The target is the bacterial molybdopterin-guanine dinucleotide biosynthesis protein B.

Target sequence: MIKEARVIPVITIVGWSGSGKTTLLEKLIPELGRRGYRVATVKHHGGGFEMDREGKDTWRHRKAGAVCTVLSSPEQLALVRDMDHDASLDEIRLGFVHDADIILAEGFKSERMPKIEVFRGSPGMEPIFAASDELVAMVSDRPCETTAPCLGLDDIADLADLIESRFLAE

Starting binder: NKQEKVNKKFEKIIEDLLEDGVINKKQAKKLKAVLKKGDKEELMKEFRKVFKEAYPDPKIAELMLKNMERVYEIEANQ

Every structure and outcome here was computed, by comparing predicted interfaces, and none was measured.

## Mutant 1

E19K+Y55W+M64A+R70Y fell far below its parent, the starting binder, in predicted affinity. In the binder's first helix, E19 had hydrogen-bonded to target H45. Lysine lost that bond and brought a positive charge near target K43, a likely repulsion. In the fourth helix, A64 gave up target W16, and Y70 lost the hydrogen bond to target G124. The loop residue W55 reached more of the target, but the combination still lost.

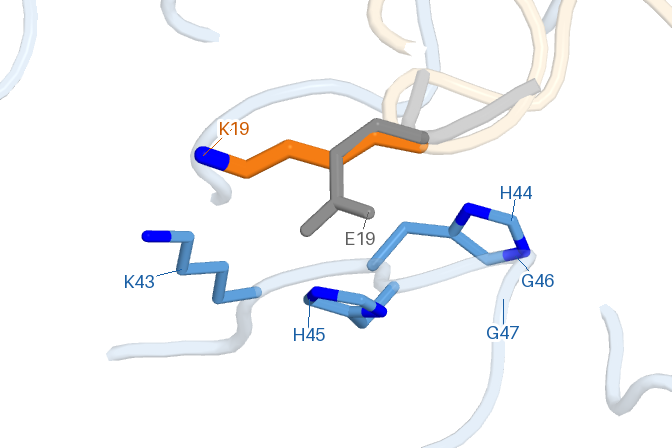
Binder edit E19K beside target K43 and H44 to G47, with the old side chain gray, the new one orange and target residues blue. The close-ups each come from a single predicted structure, whose polar contacts are dashed; the description keeps to bonds found in a majority of the models.

## Mutant 2

L17F+E19A+L63I also underperformed badly in silico. Alanine at binder position 19 kept the backbone bonds to target H44 and G46 but no longer engaged H45. F17 lay against target W16 as leucine had, while I63 only grazed target I128. Losing the polar side chain and loosening that hydrophobic contact may both have mattered.

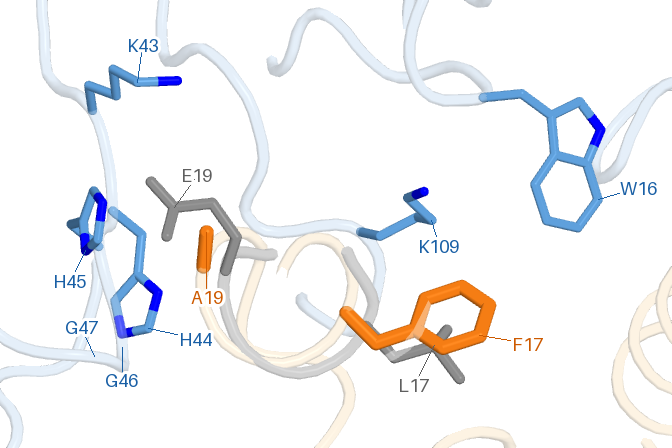
Binder edits E19A and L17F near target W16, H44, H45 and G46.

## Mutant 3

With D16K+I60T+L63G, predicted affinity was far lower, and the binder could not be placed reliably. In the parent, D16 had touched target W16, I60 had covered target I128 and F129, and L63 had also met I128. Threonine and glycine offer less hydrophobic surface, and glycine tends to destabilize helices, so the fourth helix may have lost its footing.

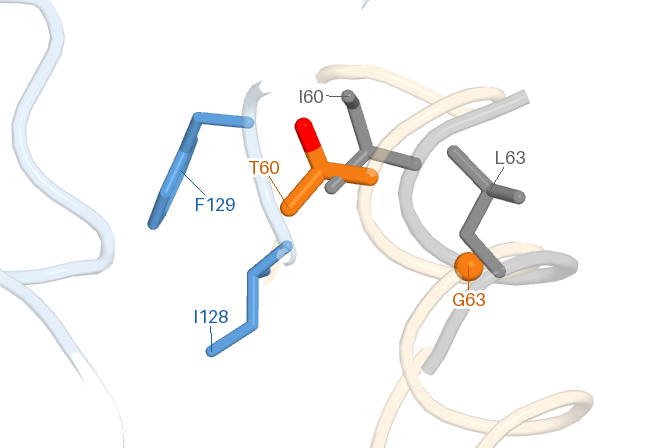
Binder edits I60T and L63G with target I128 and F129.

## Mutant 4

E19P+Y55R+V71I underperformed the parent by a wide margin in silico. Proline has no backbone NH to donate, and binder position 19 lost its hydrogen bonds to target G46 and H45. R55 merely brushed target S110, where tyrosine had rested, and I71 kept target M125 but not G124. Next door to the proline, binder D20 also lost its salt bridge to target K21.

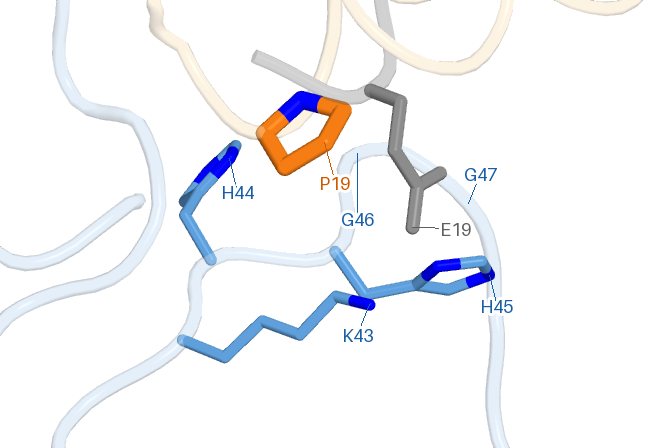
Binder edit E19P beside target H44, H45 and G46.

## Mutant 5

K5R+L17V+E19D outperformed the parent in silico. The shorter acid at binder position 19 kept its backbone bond to target H44, gave up the bonds to H45 and G46, and hydrogen-bonded to the backbone of G47. V17 still touched target W16, and position 5 had no lasting contact before or after. Binder D20 and P56 also settled against target K109 and R112, respectively. Aspartate may suit this glycine-rich loop, though no mutant tested it alone. All three edits were carried forward.

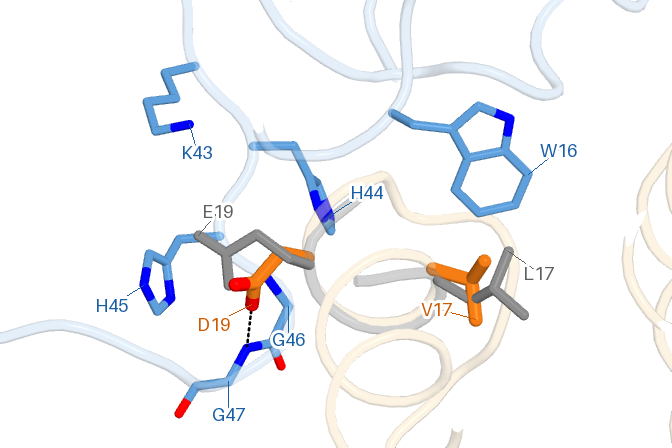
Binder edits E19D and L17V with target W16 and H44 to G47.

## Mutant 6

Predicted affinity rose again with Y55F+P56S+L63V+I74V, which became the new parent. Without the tyrosine hydroxyl, binder F55 lay against target K109 as well as S110, perhaps because a plain ring suits the hydrocarbon stretch of lysine. S56 largely withdrew from target R112, while the smaller V63 and V74 still met target I128 and P123. Binder D19 regained the backbone bond to target G46, although D20 lost its salt bridge to target K21. The gain belonged to the edits as a group.

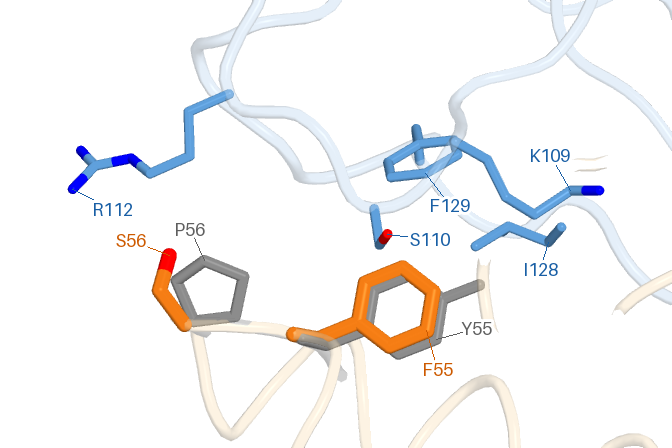
Binder edits Y55F and P56S near target K109, S110 and R112.

## Mutant 7

D16L+G21T+I60W sent predicted affinity sharply lower and left no dependable model of the complex. In the parent, binder D16 had hydrogen-bonded to the backbone of target S17, which a leucine side chain cannot do. G21, in the loop after the first helix, had bonded through its backbone to target H44, and I60 had rested on target F129. Threonine may have strained the turn, or tryptophan crowded the interface.

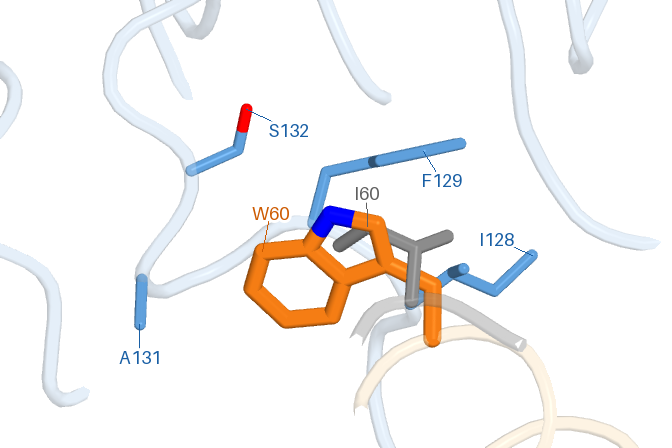
Binder edit I60W with target I128, F129 and S132.

## Mutant 8

K25Q+A54H+S56W underperformed in silico. In the binder's second helix, Q25 traded lysine's contact with target G47 for a hydrogen bond to G46. H54 stayed as marginal to target S110 as alanine had been, and W56 spread over target R112 and E134. Elsewhere, binder I13 left target M125, and the bonds of D16 and D19 rearranged. The new contacts may have come at the cost of the first helix's fit.

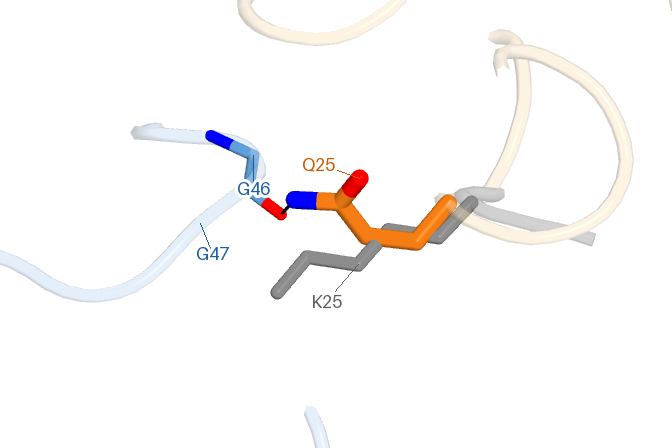
Binder edit K25Q beside target G46 and G47.

## Mutant 9

Predicted affinity was lower for D16Q+V17W+K25N+F55H. The more polar H55 only skimmed target K109 and S110, where phenylalanine had sat firmly. Binder Q16 lost the hydrogen bond to target S17, and N25 slipped off target G47. W17 reached target W16 and I128, but that added hydrophobic contact apparently did not cover the losses, which included binder D19's bond to G47.

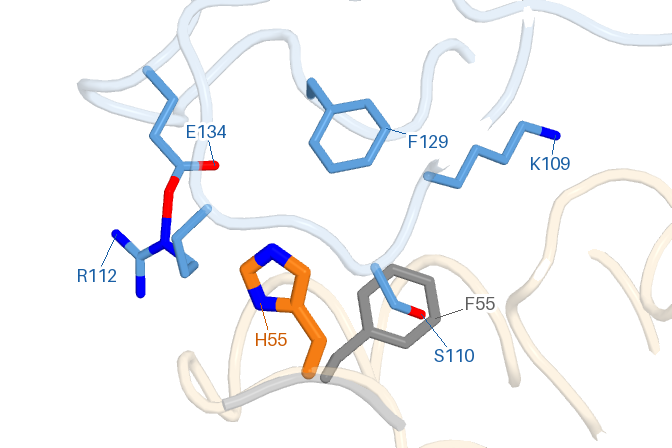
Binder edit F55H with target K109, S110, R112 and F129.

## Mutant 10

I13V+D20E+F55P performed far worse than the parent in silico. Binder D20 had nestled against target G107 to K109, bonding to the backbone of F108 and K109 and pairing with the charge of K109. The longer glutamate formed salt bridges to target K21 and K109 but lost the backbone bonds, suggesting that charge alone was not enough. V13 also left target M125, and P55 had no lasting contact.

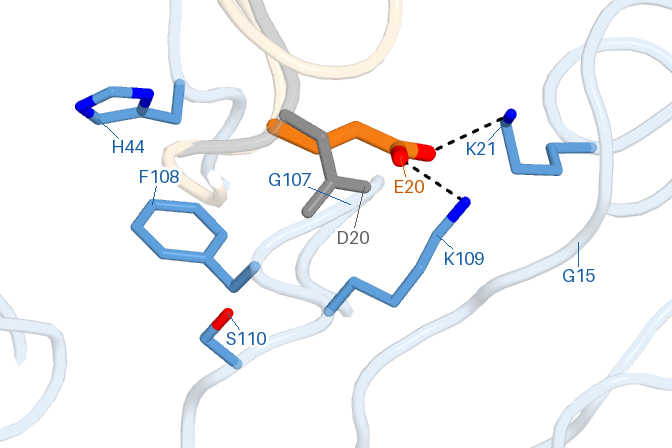
Binder edit D20E among target K21, G107, F108 and K109.

## Mutant 11

S56G+E62K+R70Q left predicted affinity about level, and the parent was retained. Binder Q70 preserved arginine's hydrogen bond to the backbone of target G124 and added one to E126, which also paired with binder K66. G56 gave up only a faint contact with target R112, and position 62 stayed clear of the target. These positions seemed tolerant, although opposing effects could have cancelled.

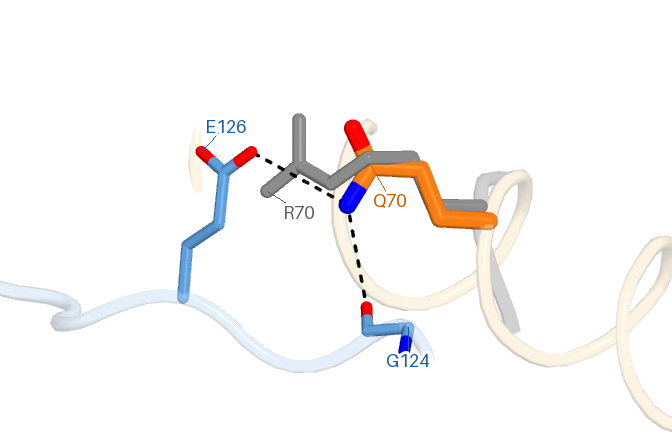
Binder edit R70Q with target G124 and E126.

## Mutant 12

A large drop in predicted affinity followed V17A+D20Q+I60K. Binder Q20 kept backbone bonds to target F108 and K109 and reached G15, but being neutral, it lost the salt bridge to K109. K60 paired with target E134 while approaching the like charge of R112, and A17 lost its slight contact with target W16. Either change in charge could have hurt.

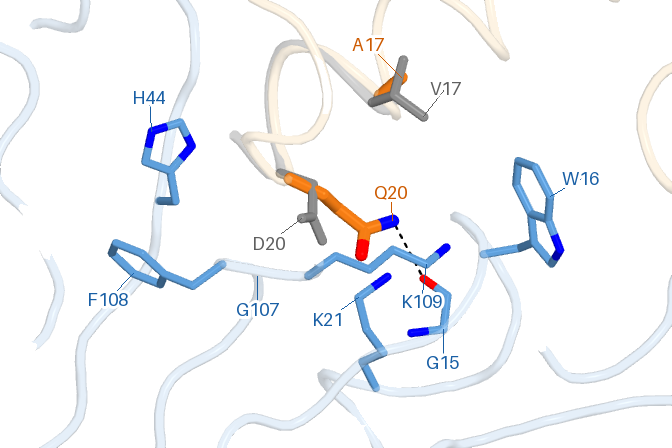
Binder edits D20Q and V17A near target G15, W16, F108 and K109.

## Mutant 13

D19E+D20H+K25M+M68Q underperformed heavily in silico. The restored binder E19 bonded to target H45 again and formed a salt bridge to K43. H20, however, touched only target G107, losing aspartate's hydrogen bonds and salt bridge. M25 and Q68 came away from target G47 and W16, respectively. The emptied network around position 20 was a plausible cause, though not an isolated one.

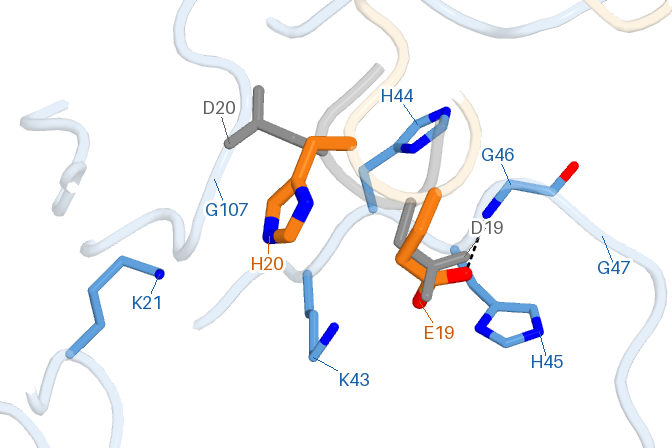
Binder edits D20H and D19E with target K43, H45, G46 and G107.

## Mutant 14

K12V+A54V+I60F came out lower in predicted affinity. Binder F60 extended isoleucine's contact with target F129 to I128 and S132, while both valines remained marginal, near target S17 and S110. Binder I13 lost target M125, and the backbone bonding of D16 and D19 shifted. The larger ring may have nudged the binder, but the contacts did not clearly explain the decline.

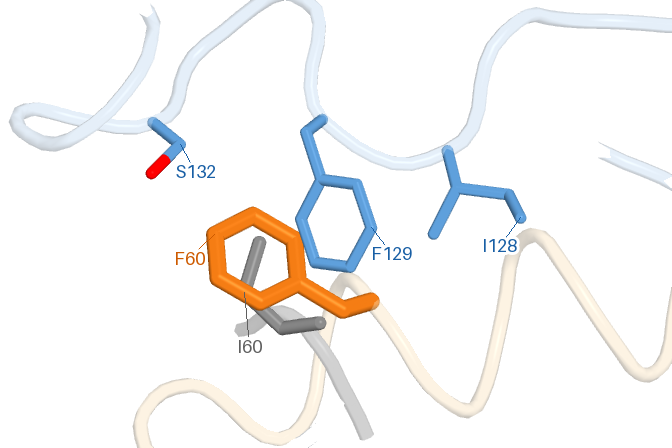
Binder edit I60F against target I128, F129 and S132.

## Mutant 15

D19H+D20L+F55L fell far short of the parent in silico, with no trustworthy placement on the target. The edits removed both binder aspartates, which had engaged the target's H44 to G47 and G107 to K109 loops, along with the ring beside target K109 and S110. A leucine side chain can form neither hydrogen bonds nor salt bridges, so it probably could not stand in for D20.

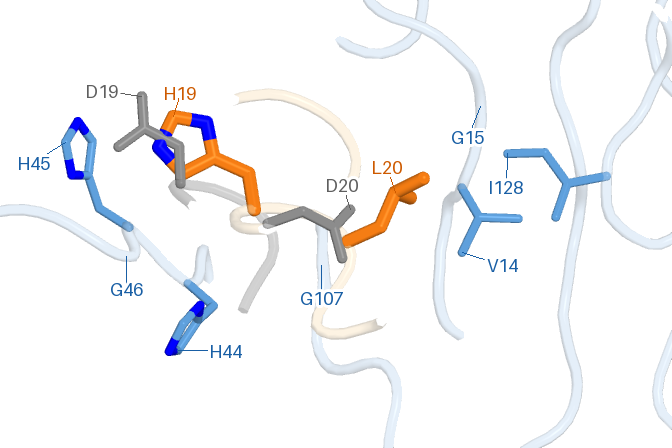
Binder edits D20L and D19H near target H44, G46 and G107.

## The design and its target

The best design was mutant 6, carrying K5R+L17V+E19D+Y55F+P56S+L63V+I74V. It outperformed the starting binder in silico, with a confidently modelled interface.

Final binder: NKQERVNKKFEKIIEDVLDDGVINKKQAKKLKAVLKKGDKEELMKEFRKVFKEAFSDPKIAEVMLKNMERVYEVEANQ

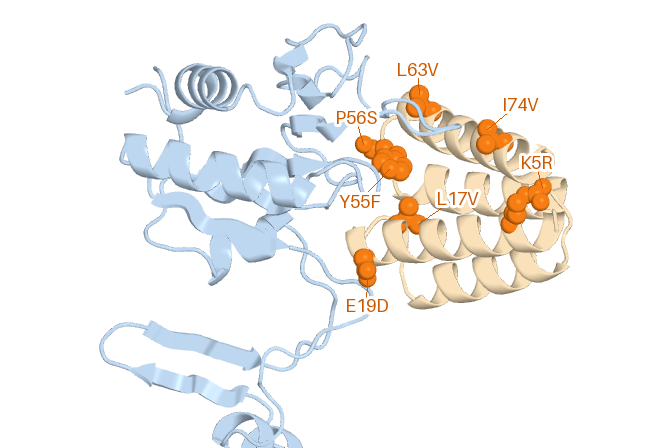
The final complex, with the target pale blue, the binder pale orange and the side chains changed from the start as orange spheres.

Since edits always came in groups, each preference is an inference. The predictions favor short acids at the end of the binder's first helix: D19 against target H44 to G47, and D20 against target G107 to K109. Every mutant that replaced D20 fared far worse, whether the substitute was longer, neutral or hydrophobic. Beside them, the best design kept D16 bonded to target S17 and G21 to target H44.

The predictions also favor phenylalanine at binder position 55, against target K109 and S110, and moderate hydrophobic side chains along the fourth helix. There, I60 and V63 met target F129 and I128, M64 and M68 met W16, and V71 and V74 met M125 and P123. Polar N67 and R70 bonded to the target backbone, with glutamine apparently acceptable at 70.

The modelled results argue against positive charge near target K43 or R112, proline at binder positions 19 or 55, and bulkier or polar replacements for I60. Above all, they favor preserving the fit to the target's loop backbones over simply adding contacts.